Interviewer: The target is 23S rRNA (Pseudouridine1915-N3)-methyltransferase from Tissierellia, possibly just one domain of it.

Target sequence: MIKIIETGKIPKEYQVIIDDFIKKTSPYEKVQIVSLKEIKLKKDESNLNEKLRDETQKAIESASGRIIFLDANGKNPDSEEFKNEIIKSKNIGETISFVIGGSYGFDHNMIKSYEKISFGRMTLLHHMTTLILTEAIYRSFKMTQNSNYNK

Starting minibinder: MDRAEKLREIREDIEDFEYIARLYLELLKRILRKAIRSDRDGDGKAGKDDRESAIFLAEYLVALFKEFAKDVEKRLRQ

Folding the sequences together gives this model.
């Protein structure tokens, strides 16, 4: 199975599309979103480091199997590379947990040793990252369906 | 696989790509309308976030079209 652990609220217009890609993926793989509460940042931002540490820890605790963080400094795979990693884990029965941070990202010290990917150089809003991820997962299974041209 | 089957698979992939592209274009339109409304209402931070999301989505669509076009070209040249 694939778990998507995301911190924060997903606006309705994004949620509708995300749910559609999960539904379209369901014949190939179960995709589950685990939504975590974003800790409120104080007006003076004095709790930022504590907020990031606690959110990052909760996300790691919610993850299982192979853990991959969505982080701007991660590898930027093309569609074929991303598909190959999804199918590799599926072929061995491995759960993948993708982890998407809240509005201010992660505690970077806590994720330093984990696998990381990026969908681009720009910082993305978490709900945009979640949408792109669910589309990329769907497309990975569709590409596998059509990958053999020598039949 | 004979040429006719290969061409049918490419056509099916074009139809699926069209579906994905339409979803992203509809989202882009909604984000832009929201950004315009937020700017008009004086919520500049929300407007800025929506404009940046729209810029990313537009660039992401270009990347998807480039990858898809390369795949179609490769399969047609085989």
């Amino acid at each position: 199975m694939i778990k998507i652990i995301e911190t924060g609220k997903i606006p309705k217009e994004y949620q509708v599309i995300i749910d559609d890609f999960i539904k379209k993926t369901s014949p190939y793989e179960k995709v589950q979103i685990v939504s975590l509460k974003e800790i409120k940042l104080k007006k003076d931002e004095s709790n930022l480091n504590e907020k990031l540490r606690d959110e990052t820890q909760k996300a790691i605790e919610s993850a299982s199997g192979r853990i991959i963080f969505l982080d701007a400094n991660g590898k930027n795979p093309d569609s074929e590379e991303f598909k190959n990693e999804i199918i590799k884990s599926k072929n061995i029965g491995e759960t993948i947990s993708f982890v998407i941070g809240g509005s201010y990202g992660f505690d970077h010290n806590m994720i330093k040793s984990y696998e990381k990917i990026s969908f681009g150089r720009m910082t993305l809003l978490h709900h945009m990252t979640t949408l792109i991820l669910t589309e990329a997962i769907y497309r990975s299974f569709k590409m596998t369906q059509n990958s053999n041209y020598n039949k | 696989m004979d040429r006719a089957e290969k061409l049918r698979e490419i056509r099916e992939d074009i139809e699926d790509f069209e579906y994905i592209a339409r979803l992203y274009l509809e989202l882009l339109k909604r984000i832009l309308r929201k950004a315009i409304r937020s700017d008009r209402d004086g919520d500049g931070k929300a407007g800025k976030d929506d404009r940046e999301s729209a810029i990313f989505l537009a660039e992401y669509l270009v990347a998807l079209f480039k990858e898809f076009a390369k795949d179609v070209e490769k399969r047609l040249r085989q």

Designer: Every structure and every effect on binding discussed here is a computational prediction, not a measurement.

Interviewer: The first mutant is L27M, in the binder's first helix, where the leucine rests against the target's Y14. What happens?

Designer: It ranks about the same, so the starting design stays. Methionine keeps Y14 and reaches the target's M128 and L131, while binder I20 loses target Y138. The site seems to accept a longer nonpolar chain without rewarding it.

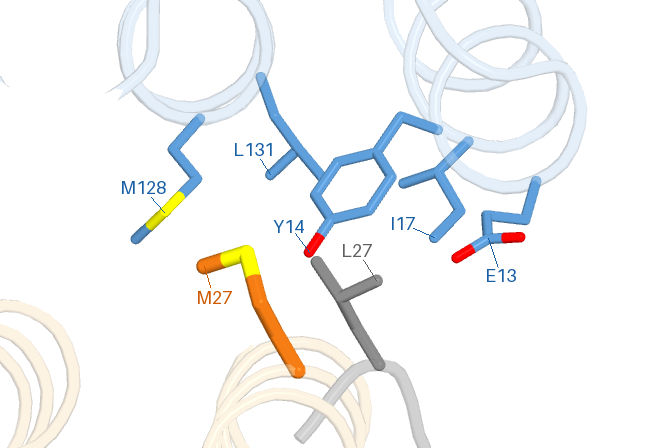
L27M near target Y14, M128 and L131, with the old side chain gray, the new one orange and target residues blue. Each close-up shows one of several predicted models, with close polar atoms joined by dashes; the text goes by what most predictions agree on, which may be fewer bonds.

Interviewer: What about K45V, in the second helix, where the lysine has no lasting contact with the target?

Designer: Computed binding holds level. Valine makes no stable contact either, which probably explains why losing the charge matters so little.

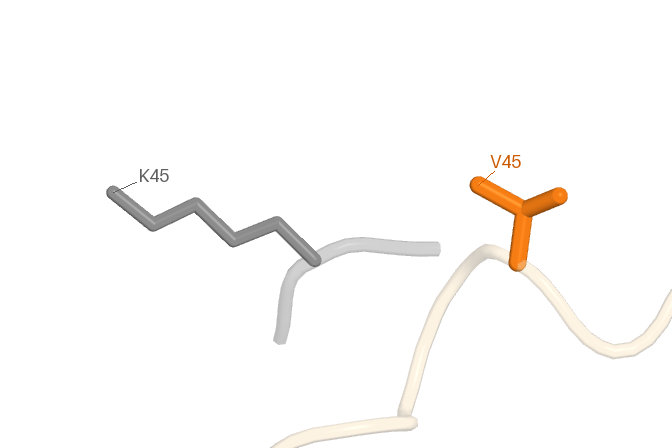
K45V, with the old binder laid onto the new pose and no target residue close enough to draw.

Interviewer: E59G removes another second-helix side chain that has no regular partner on the target.

Designer: The ranking is essentially unchanged. Glycine adds no contact, and although it tends to destabilize helices, no cost shows here.

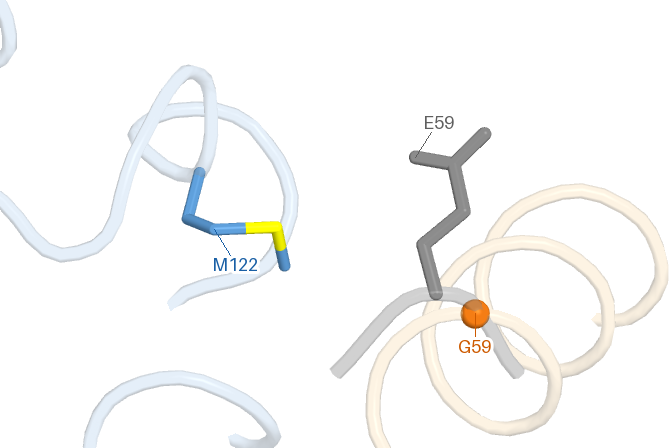
E59G beside target M122.

Interviewer: How does L27D fare, putting an acid where leucine meets the target's Y14?

Designer: It ranks lower, and the binder can no longer be placed reliably. The likely trouble is that a charged carboxylate gives up water to sit among largely nonpolar side chains.

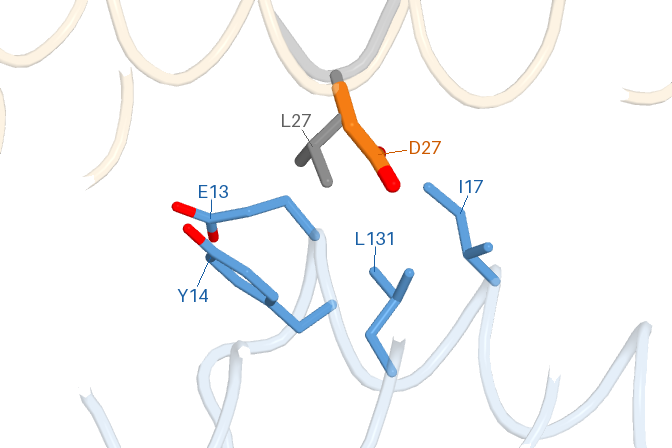
L27D laid onto the earlier design's pose, near target E13, Y14, I17 and L131.

Interviewer: D16W is in the first helix. The aspartate lies against the target's Y138 and hydrogen-bonds to it.

Designer: That is predicted to diminish binding. The pose becomes uncertain, so there are no new contacts to trust. Tryptophan may simply be too bulky for the space beside Y138.

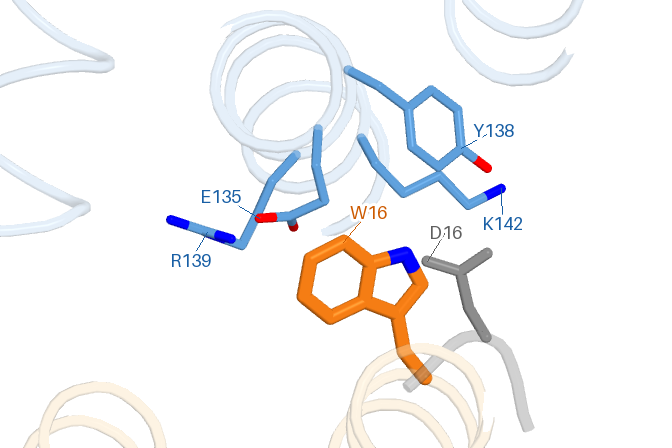
D16W among target E135, Y138, R139 and K142.

Interviewer: And E9D, shortening a first-helix glutamate that has no consistent hold on the target?

Designer: It ranks much as before. Aspartate keeps the charge and only grazes the target's Y149, apparently too lightly to matter.

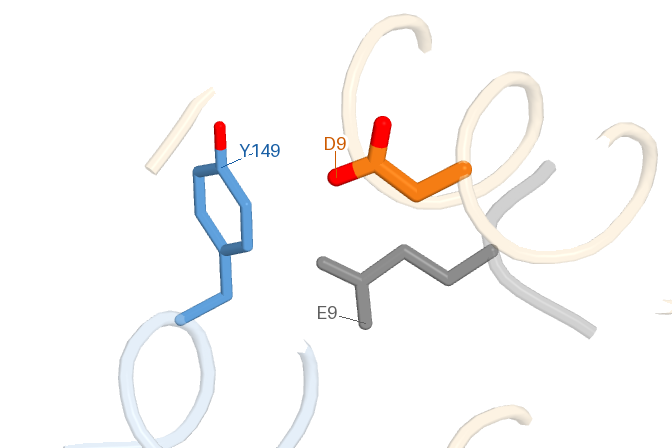
E9D beside target Y149.

Interviewer: One mutant combines E9R, L27M, Y60L and E67F. Besides the free E9 and the L27 contact with target Y14, this involves the second helix: Y60 leans on target I132 and hydrogen-bonds to E135, and E67 hydrogen-bonds to target S79.

Designer: Computed binding goes down sharply, and no dependable pose emerges. L27M is tolerated alone, and the substitutions at 60 and 67 both remove hydrogen-bonding groups. That makes those two plausible suspects, but their effects cannot be separated from that of E9R.

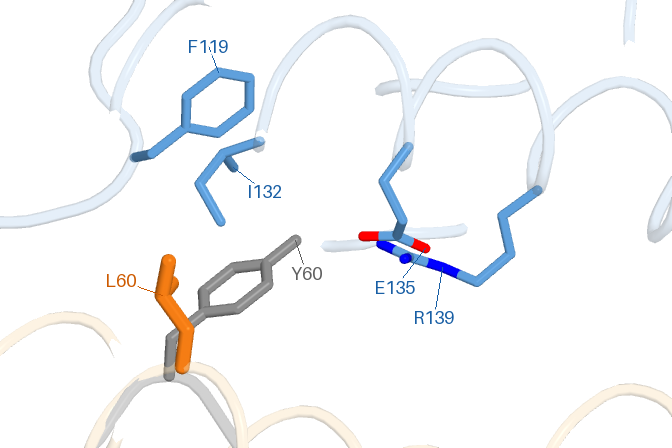
Y60L laid onto the earlier design's pose, near target F119, I132, E135 and R139.

Interviewer: What does L27V do, with a smaller side chain replacing the leucine against target Y14?

Designer: It ranks about level. Valine still meets Y14, though binder Y60 loses its hydrogen bond to target E135. With methionine and valine tolerated and aspartate disfavored, nonpolar character seems to matter more here than size.

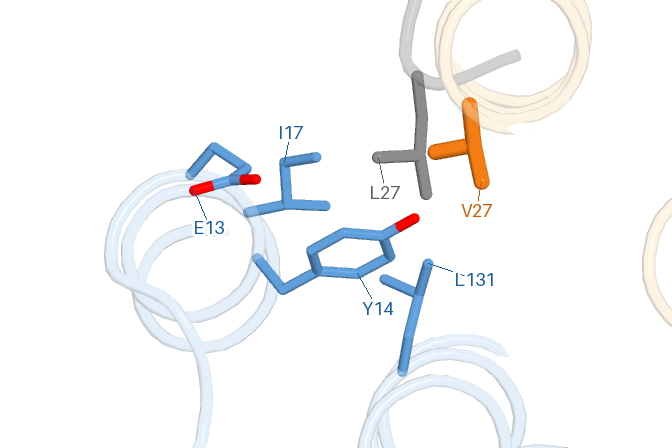
L27V near target E13, Y14, I17 and L131.

Interviewer: Now L27V comes with S53L, Y60W and E67K. Binder S53, in the second helix, brushes target L125 and M128. The other original residues meet the target as before: L27 at Y14, Y60 at I132 and E135, and E67 at S79.

Designer: This mutant ranks far lower, with no trustworthy placement. Since L27V alone is neutral, the second-helix substitutions are the likelier cause. Added bulk at 53 or 60, or the charge reversal at 67, could each contribute.

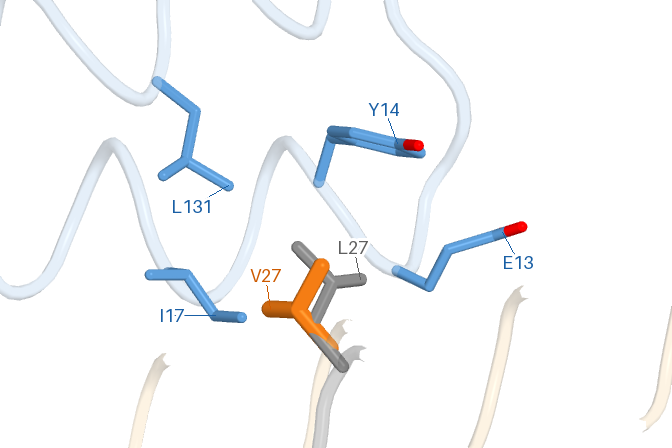
L27V laid onto the earlier design's pose, near target E13, Y14, I17 and L131.

Interviewer: R30Q takes the charge off a first-helix arginine that just reaches the target's E13.

Designer: Computed binding hardly moves. Glutamine skims target Y14 instead, suggesting that the arginine's attraction to E13 contributes little.

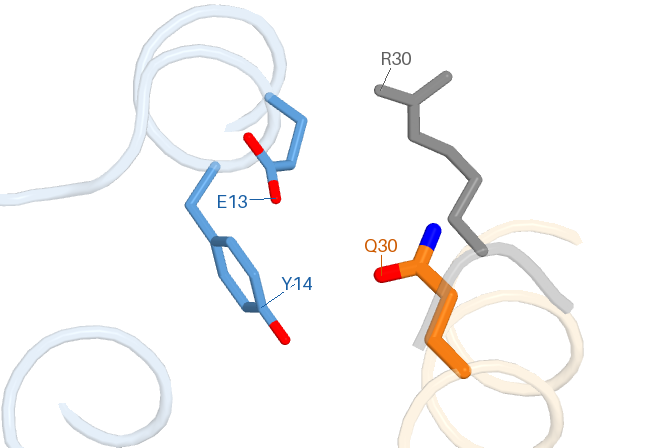
R30Q beside target E13 and Y14.

Interviewer: What about K6H, early in the first helix, where lysine has no persistent target contact?

Designer: The rank is similar, and the starting design remains the best design so far. Histidine also finds no firm partner, so this position appears to lie outside the interface.

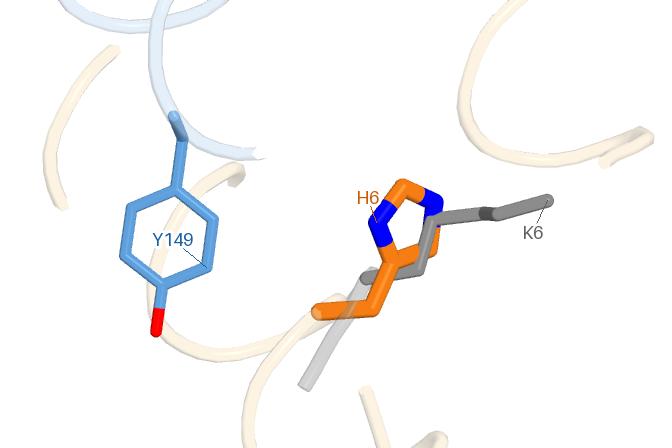
K6H with target Y149.

Interviewer: S53Q lengthens the serine that lightly touches target L125 and M128.

Designer: It is predicted to boost binding and becomes the best design so far. Glutamine hydrogen-bonds to the backbone of target T123 and nestles against L124. Its extra reach probably lets the amide satisfy an exposed backbone group in this loop. The gain comes even though binder Y60 loses its hydrogen bond to target E135, and binder E67 now sits near the like-charged target D78.

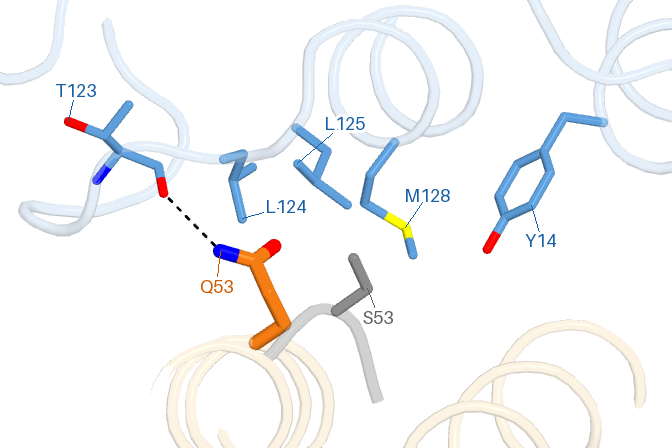
S53Q near target T123, L124, L125 and M128.

Interviewer: On that design, Y24F removes a hydroxyl in the first helix. The tyrosine lies against target L131, I132 and E135, and hydrogen-bonds to E135.

Designer: Computed binding goes up, and F24 is carried forward with Q53. The ring gives up I132 and the hydrogen bond, keeps L131 and E135, and gains target F21. Nearby, binder D16 forms a salt bridge with target K24, and binder L27 meets target I17, while some other first-helix contacts lapse. The benefit may come from this resettling as much as from the more hydrophobic ring.

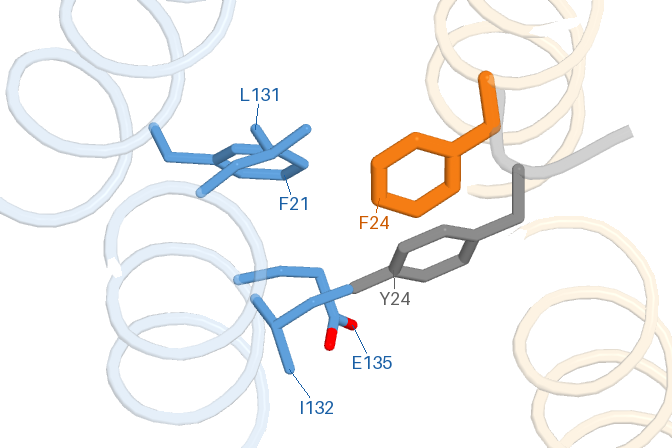
Y24F among target F21, L131, I132 and E135.

Interviewer: Next come I31L, F56M, Y60R and R75Y together. In the first helix, I31 grazes target Y14 and M128. In the second, F56 sits against target L124, M128 and I132, while Y60 contacts I132 and hydrogen-bonds to E135 and R139. Binder R75 just reaches target N146.

Designer: The mutant ranks lower and is set aside. The pose moves, with L31 still grazing Y14, M56 lying along target R121, M122, L125 and M128, and Y75 losing touch. R60 forms a salt bridge with target E135 but also approaches the positive R139. Binder Q53 loses target L124, and the salt bridges from binder D13 and D16 to target K142 and K24 disappear. Charge repulsion and the loss of aromatic packing are plausible costs, though no substitution is isolated.

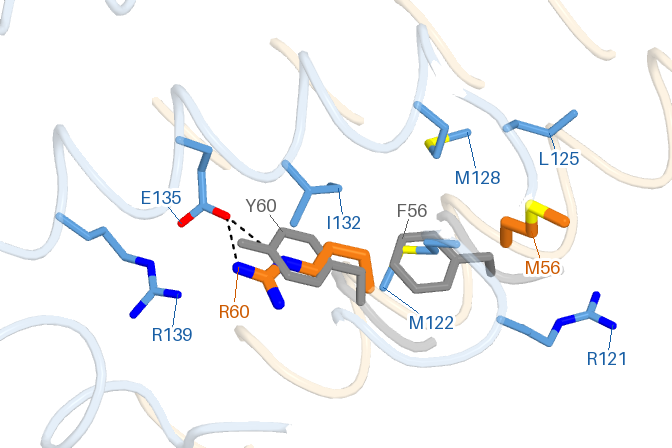
Y60R and F56M near target M122, M128, I132, E135 and R139.

Interviewer: What about E12D, D16T, F24Y and I36K, all in the first helix? E12 and I36 have no stable target contacts. D16 pairs with target K24 and hydrogen-bonds to Y138, and F24 touches target F21, L131 and E135.

Designer: This mutant ranks higher, and all four substitutions enter the best design so far. The binder shifts, T16 fits against target Y138 and M143, and Y24 regains I132 and the hydrogen bond to E135. D12 and K36 stay clear of the target. Binder D13 trades its salt bridge with target K142 for contact with M143 and hydrogen bonds to the side chain and backbone of T144.

Compact threonine may fit where tryptophan seemingly cannot, but the credit belongs to the group. Since each ring at 24 features in an improvement, the preference there may depend on its surroundings.

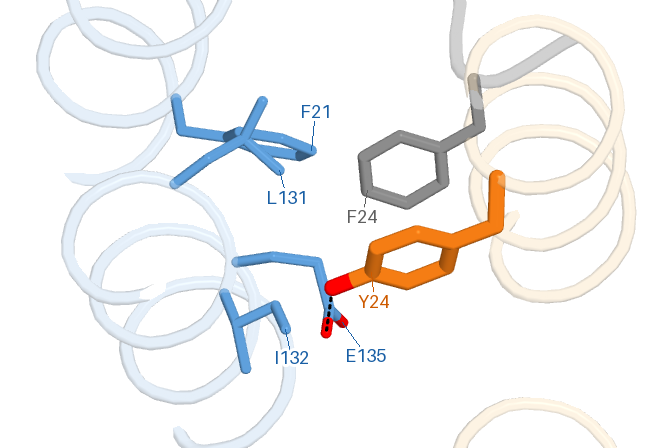
F24Y among target F21, L131, I132 and E135.

Interviewer: E67L comes next. In this design the glutamate hydrogen-bonds to both the side chain and backbone of target S79, and it lies against the negatively charged D78.

Designer: Computed binding goes down steeply, so E67 stays. Leucine holds no lasting contact and the binder moves. Its F17, Y24 and L27 lose target M143, I132 and L131 respectively, although other contacts form. The hydrogen bonds to S79 probably anchor the pose, outweighing any repulsion from D78. That also fits the poor showing of the combinations containing E67F and E67K.

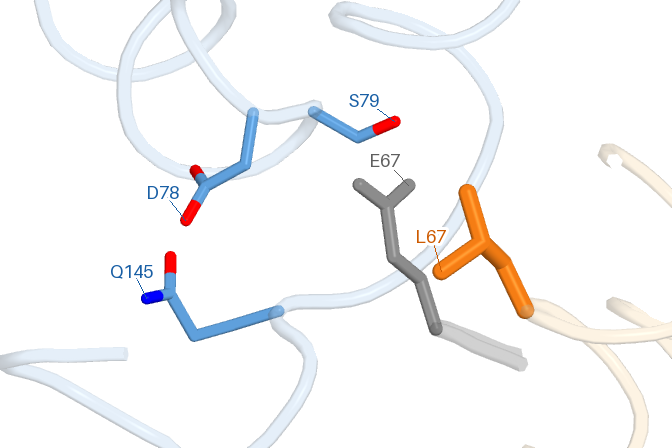
E67L near target D78, S79 and Q145.

Interviewer: Consider L64D, F68T, D71S and R75H, along the second helix. L64 lightly touches target S79, E135 and R139, and F68 rests on target M143. D71 contacts target Q145 and hydrogen-bonds to the backbone of N146, while R75 hydrogen-bonds to target T144.

Designer: Together they are predicted to diminish binding greatly and are not kept. In the altered pose, D64 makes a salt bridge with target R139 but sits near the negative E135. T68 only skims M143, and S71 and H75 only skim T144. Binder D13 and F17 also lose contacts with this loop. The shorter side chains probably loosen the hold on it, though the blame cannot be divided.

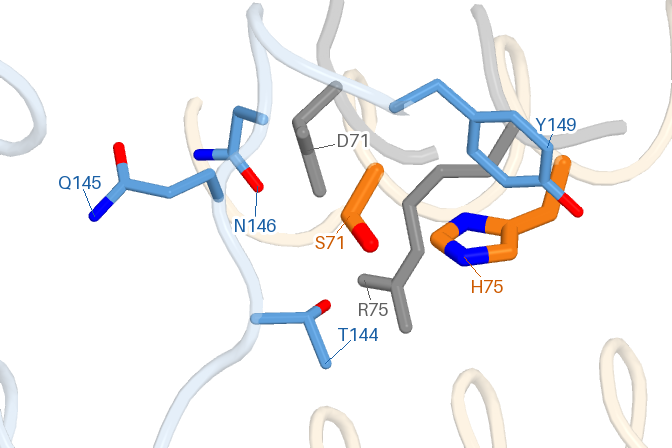
R75H and D71S near target T144, Q145, N146 and Y149.

Interviewer: And L23E, replacing a first-helix leucine that lies against target I17 and F21?

Designer: It ranks about the same, so L23 stays. Glutamate keeps F21, loses I17 and approaches the like-charged target D20. Meanwhile binder Y19 gains target Y138, and binder L27 gains target M128. Those gains may offset the cost, but the contacts do not clearly explain the tolerance.

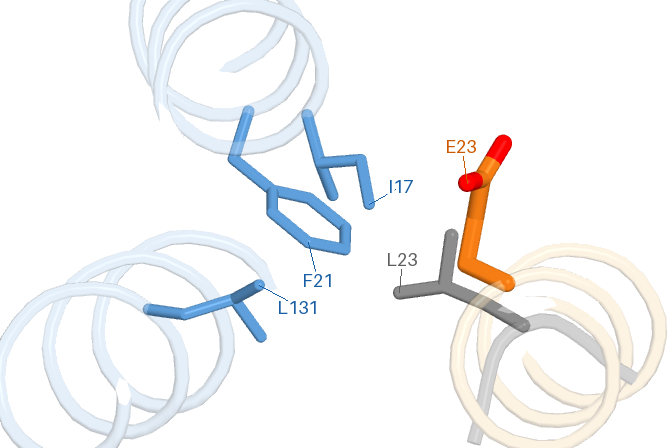
L23E near target I17, F21 and L131.

Interviewer: Which design comes out best overall?

Designer: The one carrying E12D, D16T, I36K and S53Q, with tyrosine restored at 24. It ranks far higher than the start, and its interface is predicted with confidence.

Final sequence: MDRAEKLREIRDDIETFEYIARLYLELLKRILRKAKRSDRDGDGKAGKDDREQAIFLAEYLVALFKEFAKDVEKRLRQ

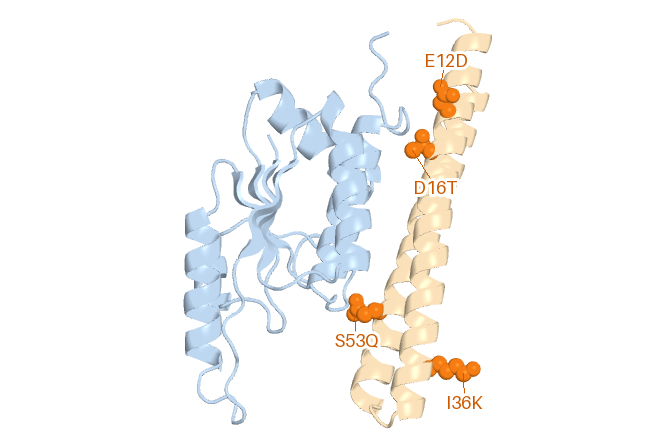
The whole final complex, with the target pale blue, the binder pale orange and side chains that differ from the start as orange spheres.

Interviewer: So what does this target want from a binder?

Designer: The predictions favor a nonpolar center with polar anchors on the target's loops. In the center, binder I20, an aromatic ring at 24 and a nonpolar residue at 27 cover the target helix running through L131, I132, E135 and Y138. Binder F56 and Y60 add aromatic packing around target F119, M122, L124 and I132, though neither is tested alone.

The best-supported anchors are glutamine at 53, reaching the backbone of target T123 and L125, and glutamate at 67, hydrogen-bonding to target S79. On less direct evidence, the loop from target M143 to N146 suits nonpolar contact from binder T16, F17 and F68, and hydrogen bonds from binder D13, D71 and R75.

The predictions argue against an acid at 27, great bulk at 16, a nonpolar replacement at 67, and shortening the side chains at 68, 71 and 75 together. They also suggest caution with charges at 60 or 64, where target E135 and R139 lie so close that attracting one can mean repelling the other.